How does a small protein grip a surface where oily side chains lie among charged ones? Covering a phenylalanine or methionine can be rewarding, but covering a nearby aspartate strips away water that something must replace. This is the problem posed by a site on damage-inducible protein DinB from Acidobacteriota, the target of an 87-residue minibinder.

Target sequence: MTPSDLRTLLDYHYWARDRVLDAAALLTPEQFTKDLGSSFTSVRDTLAHTYSAEWAWYSRWQGTSPTTMLPFDQFPDVASLRKVWTDHEAKMRAFVGAMDDQGLQRVHEYKTLNGQSGSSPFWQMLQHVVNHASYHRGQVTTMLRQLGAKPGKSMDMIGYYREKTVTD

Starting binder sequence: MKPLTPEERARFQVLFDRYPPKYNRAILQLVANLKSYREKHPSDFESYIRFLFEDLESGDEGFDPDDPEFRELLEDLRRRADEFFRR

Backbone model:
Amino acid sequence: MTPSDLRTLLDYHYWARDRVLDAAALLTPEQFTKDLGSSFTSVRDTLAHTYSAEWAWYSRWQGTSPTTMLPFDQFPDVASLRKVWTDHEAKMRAFVGAMDDQGLQRVHEYKTLNGQSGSSPFWQMLQHVVNHASYHRGQVTTMLRQLGAKPGKSMDMIGYYREKTVTD
Amino acid sequence: MKPLTPEERARFQVLFDRYPPKYNRAILQLVANLKSYREKHPSDFESYIRFLFEDLESGDEGFDPDDPEFRELLEDLRRRADEFFRR
């Protein structure tokens, strides 16, 4: 795993985020916040949780381990969530973009929301952030179908890599 | 984060008795987080509790999700939290 590989992974992460947000933006406000039952919460809460987890990991890398998730009701619509997440993306890209090989392997110590101590090499934690987001993007895709909404564009990672190879 | 009251701690005391002490700090932190979130963001509480337990079940919070003892603890904690913190 190289610094360039991690930057490409991060590019995928935000490419996929934009696609799921574009699909969610087609929902009515009522659809966006609708509790879909015991198997799911809402599209809003799932996307807000996904951002909150990314924010929490970034905070840990800055030496500040959060003790709670961000409140979901601070994101009443897709526009508000997109704004905050795009501002955060700039910080994430600056942090990852400054990494060299030693930075990728540096072990960070952190605390989970519940106070458990953990430590991992940076590249593994970033990979977890992207994988965790992919998990929740899959849940959102299922919620869109349950709402009878249009599915978003494909978020298939291998498709992104093929597209990047053609354009690069 | 506010510490648990003696009454709140007593409600979860069986977990400290039933499961090894290595879980005690995590149980206390979890219950305090649930209490604080419910007080501050009651309309979001159901989503919060669902994602918190989903993260714990996935291993995201630093415990082995495939450990049978841990899974039993989570089920027990989930049930007690539902009984205690739902209105």

All structures and binding effects described here are computed, not measured in a laboratory. Each candidate is made from the running best, initially the starting design, which has no reliably predicted position on the target.

What happens when Asp44, in a binder loop, is mutated to Lys?

Result: Predicted affinity decreases. The mutation reverses a charge, but neither version settles convincingly on the target, so no contacts can explain the difference. The starting design remains the running best.

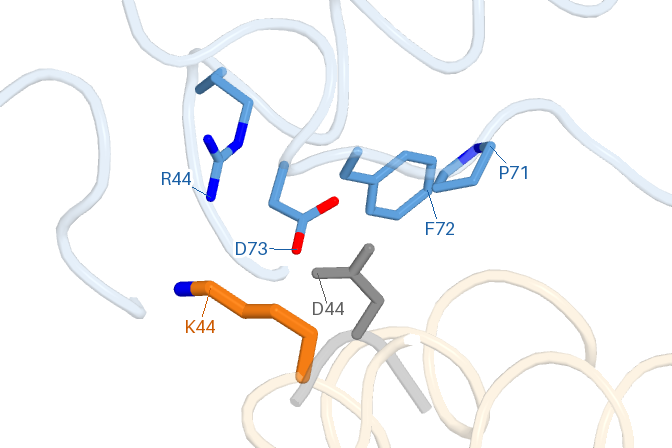
Binder Asp44 to Lys, with the old side chain in gray, the new one in orange, and target Arg44, Pro71, Phe72 and Asp73 in blue. The close-ups each come from a single predicted structure, whose polar contacts are dashed; the description keeps to bonds found in a majority of the models.

How does the binder respond to Ser47 to Asp, in its third helix?

Result: This candidate is predicted to bind more weakly. A small neutral hydroxyl gives way to a carboxylate, which is costlier to bury, but with both placements uncertain the cause stays open. Ser47 is retained.

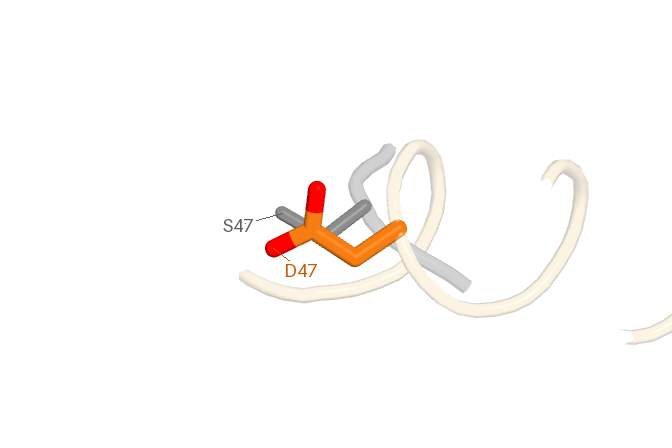
Binder Ser47 to Asp, with the old binder laid onto the new pose and no target residue close enough to draw.

What does Leu30 to Ala do in the binder's second helix?

Result: The mutation is computed to be unfavorable. Alanine removes most of a hydrophobic side chain, which might matter to the binder's own fold, though there is still no dependable interface to consult. Leu30 stays.

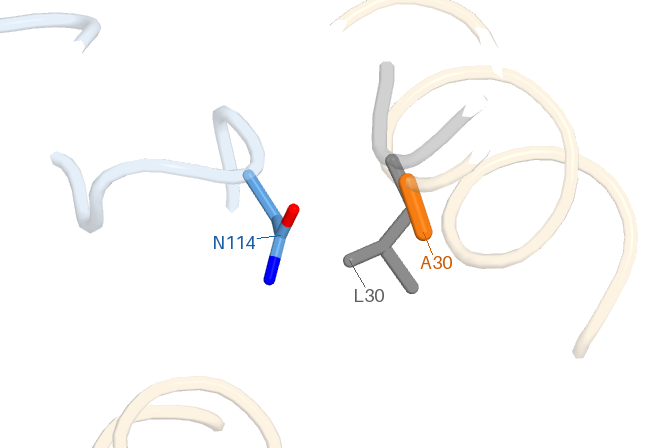
Binder Leu30 to Ala, shown with target Asn114.

What follows from lengthening an acidic side chain in a binder loop, Asp60 to Glu?

Result: Predicted affinity increases. The binder now takes a well-defined position, in which Glu60 forms a hydrogen bond to target His128. The charge is unchanged, so the extra methylene may help the carboxylate reach its partner, at least in this version of the binder. This candidate becomes the running best.

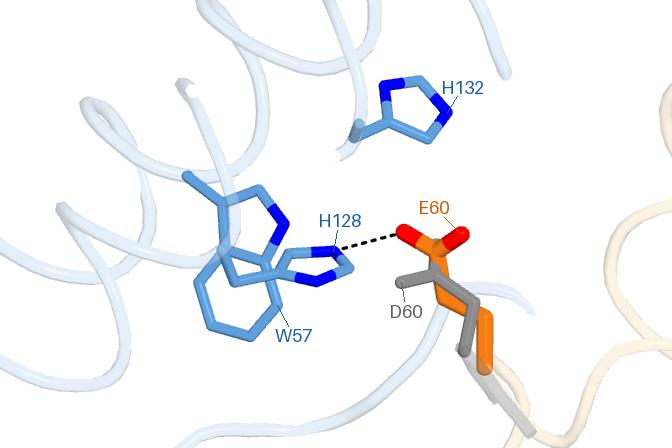
Binder Asp60 to Glu, shown with target Trp57, His128 and His132.

With Glu60 in place, how does binder Ser47 to His fare?

Result: Predicted affinity falls sharply. Ser47 hydrogen-bonds to target Asp45 and sits against both that residue and target Phe72. With histidine, the binder loses its defined position. A likely reading is that a hydroxyl fits this tight, partly polar spot and an imidazole ring is too bulky. Serine is kept.

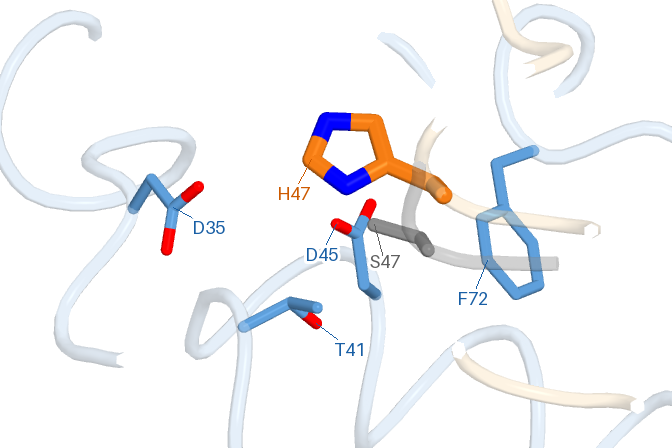
Binder Ser47 to His, shown with target Asp35, Thr41, Asp45 and Phe72.

What if the binder trades two charges for neutral side chains, Asp44 to Tyr in the loop and Arg50 to Leu in the third helix?

Result: The pair is computed to be strongly unfavorable. Beforehand, Asp44 hydrogen-bonds to the backbone of target Phe72 and Asp73, despite lying near the latter's negative charge, and Arg50 rests against target Phe40 and Thr41. Afterward, no reliable arrangement emerges. Either mutation could be responsible, and neither is carried forward.

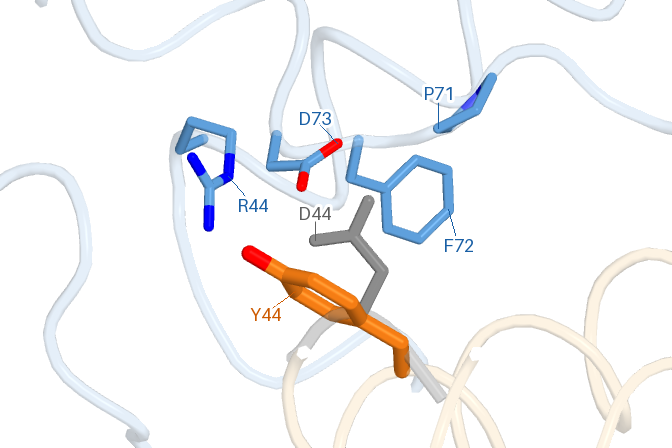
Binder Asp44 to Tyr, shown with target Arg44, Pro71, Phe72 and Asp73.

How do Phe51 to Leu and Glu54 to Lys act together in the binder's third helix?

Result: The candidate is predicted to bind far more weakly. Phe51 nestles among target Asp45, Thr46, His49, Met69, Phe72 and His136, whereas Glu54 only grazes His136. The double mutant has no settled placement. Losing the ring is the more obvious suspect, but the charge reversal cannot be excluded. Both mutations are dropped.

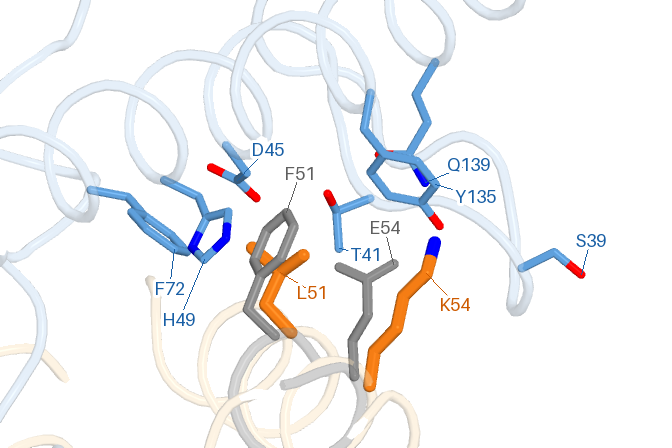
Binder Phe51 to Leu and Glu54 to Lys, shown with target residues including Asp45, His49, Phe72 and Tyr135.

What about changing binder Phe51 to Glu on its own?

Result: Predicted affinity decreases steeply. The ring's broad set of contacts gives way to a complex too uncertain to interpret, and this time position 51 alone is responsible. Glutamate probably suits the pocket poorly because it brings a negative charge toward target Asp45 and offers little to nonpolar Met69 and Phe72. The binder keeps Phe51.

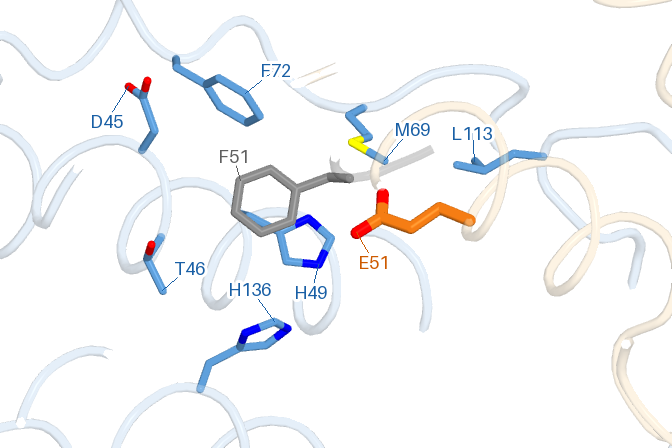
Binder Phe51 to Glu, laid onto the earlier design's pose, with target residues including Asp45, His49, Met69 and Phe72.

What comes of two aromatic substitutions in the binder, Leu56 to Tyr in the third helix and Leu73 to Phe in the fourth?

Result: Predicted affinity rises greatly. Where Leu56 only brushes target Asn114, Tyr56 lies against it. Binder position 73 makes no lasting target contact with either side chain. Elsewhere, binder Arg25 gains contact with target Asn114 and Gly115, while binder Asp44 loses its packing against target Asp73.

The broad tyrosine ring may help seat the binder around the target's Asn114 loop, and Phe73 could act through the binder's fold, but their contributions cannot be separated. Both join Glu60 in the running best.

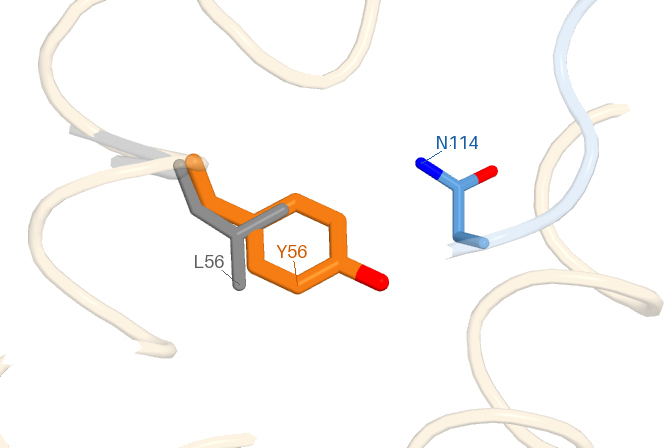
Binder Leu56 to Tyr, shown with target Asn114.

What is the effect of Arg25 to Gln, in the binder's second helix?

Result: The mutation is computed to be highly unfavorable. Arg25 lies along target Asn114 and Gly115, and with glutamine the binder's placement becomes uncertain. Arginine has no salt bridge to the target here, so its length and flat guanidinium group may be what the shorter amide cannot replace. Arg25 remains.

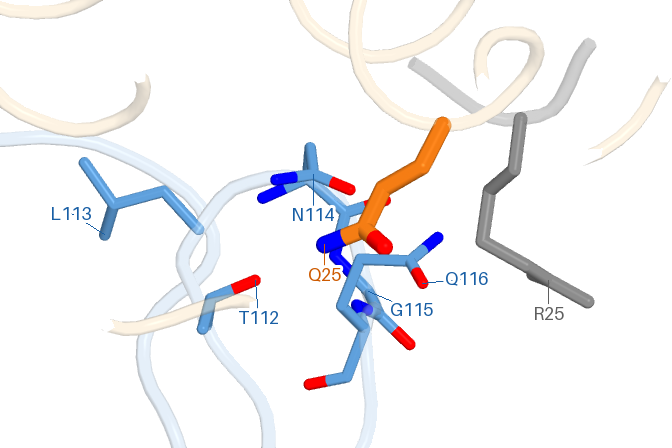
Binder Arg25 to Gln, laid onto the earlier design's pose, with target Thr112 through Gln116.

How does the binder's second helix take Ala26 to Ile combined with Tyr37 to Ala?

Result: There is a large fall in predicted affinity. Ala26 sits against target Asn114, while Tyr37 covers target Pro71 and hydrogen-bonds to the backbone of target Phe72. The mutant finds no dependable position. Isoleucine might crowd one contact, and alanine lacks the ring and hydroxyl needed for the other, so either could explain the loss. Neither is kept.

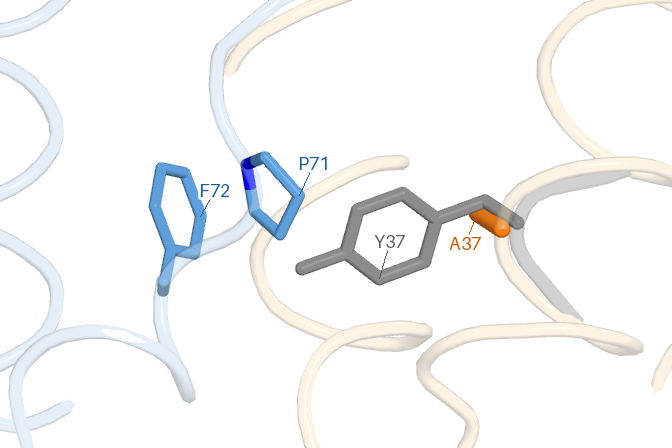
Binder Tyr37 to Ala, shown with target Pro71 and Phe72.

Back in the binder loop, what does Asp44 to Thr do?

Result: This candidate is predicted to bind more tightly. In the running best, binder Asp44 forms a salt bridge with target Arg44 and a hydrogen bond to the backbone of target Asp73, but it also lies near the negative charges of target Asp45 and Asp73. Thr44 gives up those bonds and simply rests against target Phe72 and Asp73. Relief from repulsion plausibly outweighs the lost salt bridge. Thr44 enters the running best.

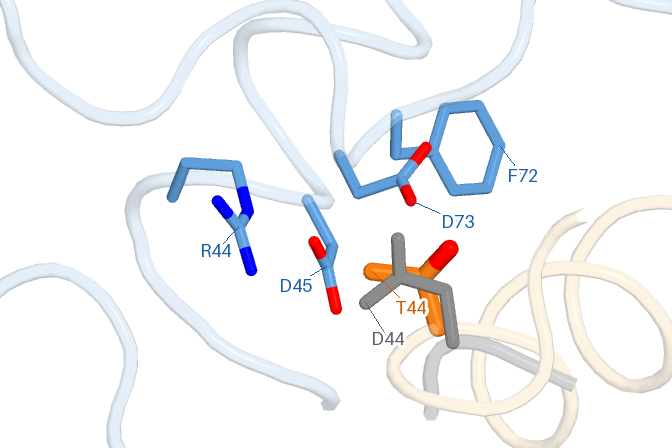
Binder Asp44 to Thr, shown with target Arg44, Asp45, Phe72 and Asp73.

And what does threonine do at another binder loop position, Phe63 to Thr?

Result: Predicted affinity falls a long way. Phe63 leans on target Gln116, and without the ring the binder cannot be placed with confidence. That contact seems modest for so large an effect, so phenylalanine may also support the shape of its own loop. Phe63 is retained.

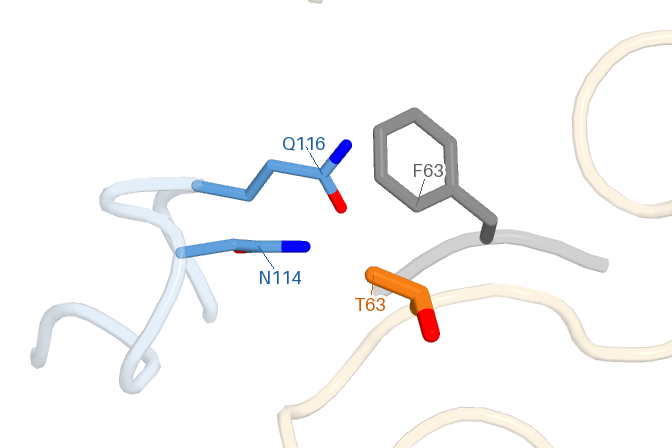
Binder Phe63 to Thr, shown with target Asn114 and Gln116.

How does the same exchange play out in the binder's third helix, as Phe51 to Thr?

Result: The change is computed to be unfavorable. The binder stays docked, and Thr51 still meets target His49, Met69 and Phe72, but it loses the ring's contacts with target Thr41, Asp45, Thr46 and His136. The smaller side chain appears to fill only part of the pocket. The running best is unchanged.

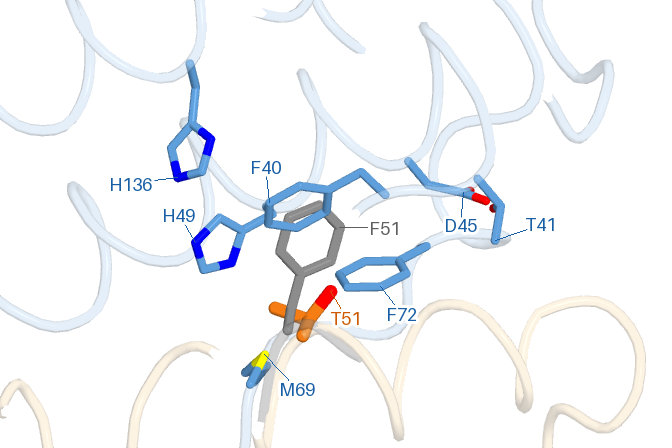
Binder Phe51 to Thr, shown with target residues including Thr41, His49, Met69, Phe72 and His136.

One residue along, what happens with binder Leu52 to Phe?

Result: Predicted affinity decreases. Leu52 fits against target Met69, whereas the larger phenylalanine hardly reaches it. New contacts appear, including hydrogen bonds from binder Gln29 to the target Leu113 backbone and from binder Tyr56 to target Asn114. However, binder Arg25 and Ala26 both come away from Asn114, and Arg25 also leaves target Gly115. The ring seems to shift the interface at a net cost, and Leu52 stays.

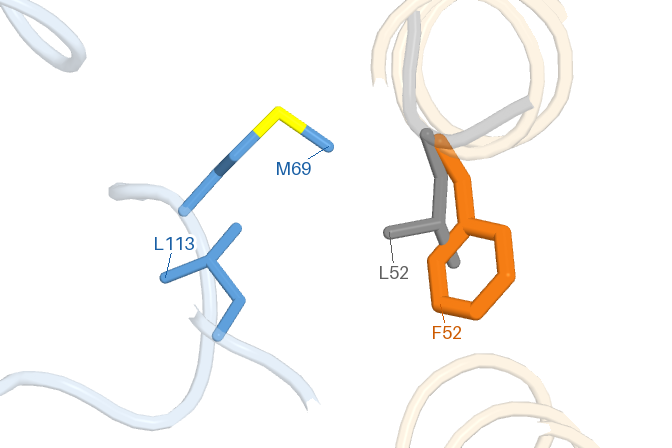
Binder Leu52 to Phe, shown with target Met69 and Leu113.

What if the binder's original loop residue is restored by Glu60 to Asp?

Result: Predicted affinity is essentially unchanged. Glu60 hydrogen-bonds to target Trp57 and His128, while Asp60 makes only glancing contact with target Thr112 and His128. The contacts alone do not explain the tie. Perhaps the longer reach matters less once other mutations help hold the binder in place. The running best keeps Glu60.

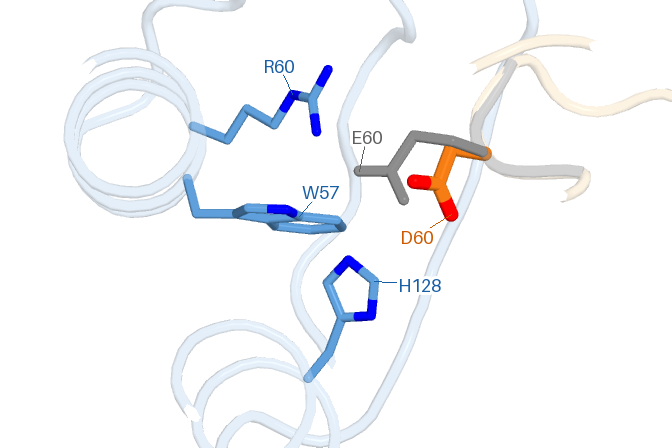
Binder Glu60 to Asp, shown with target Trp57, Arg60 and His128.

How does the binder fare with the loop mutation Thr44 to Glu?

Result: It is predicted to bind much more weakly. Glu44 preserves the contacts with target Phe72 and Asp73 and adds a salt bridge to target Arg44, but it returns a negative charge to the neighborhood of Asp73. As with aspartate, the salt bridge apparently fails to repay the repulsion and the cost of shedding water. Thr44 is retained.

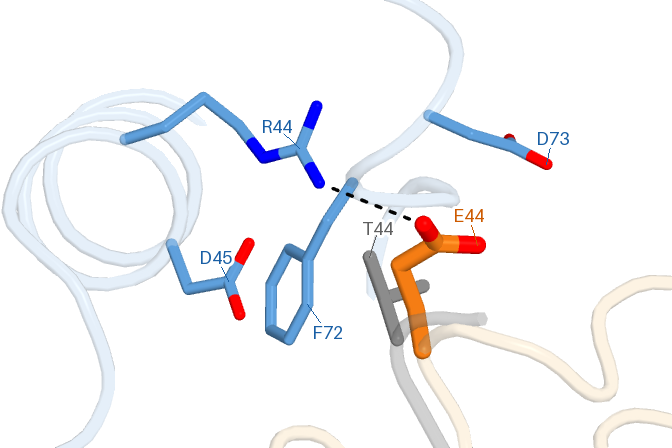
Binder Thr44 to Glu, shown with target Arg44, Asp45, Phe72 and Asp73.

The best design overall carries Asp44 to Thr, Leu56 to Tyr, Asp60 to Glu and Leu73 to Phe. It has a confidently modelled interface and is predicted to bind far more tightly than the starting design.

Final binder sequence: MKPLTPEERARFQVLFDRYPPKYNRAILQLVANLKSYREKHPSTFESYIRFLFEDYESGEEGFDPDDPEFREFLEDLRRRADEFFRR

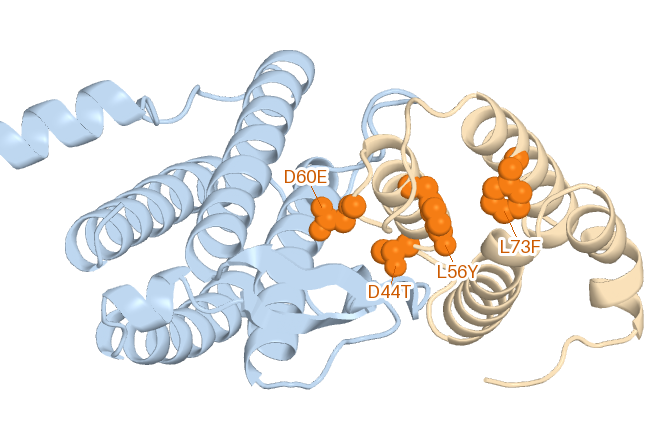
The final complex, with the target in pale blue, the binder in pale orange, and side chains that differ from the start as orange spheres.

For this target, the predictions favor a binder centered on a large aromatic side chain, Phe51, in the pocket lined by target His49, Met69, Phe72 and His136. Around it, they favor a small hydroxyl at binder position 47 to bond with target Asp45, and leucine at 52 against target Met69. Binder Tyr37 meets target Pro71 and Phe72, and binder Arg50 forms a salt bridge with target Asp35, although neither is tested alone.

A second patch surrounds target Asn114 through Gln116. Here the predictions favor the binder's long Arg25 and aromatic Phe63. They also support small Ala26, and Tyr56 accompanied by Phe73, on the evidence of paired mutations only. Binder Glu61 adds hydrogen bonds to target Thr112 and Asn114 but is untested. At binder position 60, glutamate reaches target Trp57 and His128, though aspartate does about as well in the final design.

Near target Asp45 and Asp73, the predictions prefer small, neutral threonine at binder position 44 to either acid, even with a salt bridge on offer. They also argue against shrinking or charging the binder's Phe51, shortening Arg25, removing the ring of Phe63, and adding bulk at positions 47 and 52.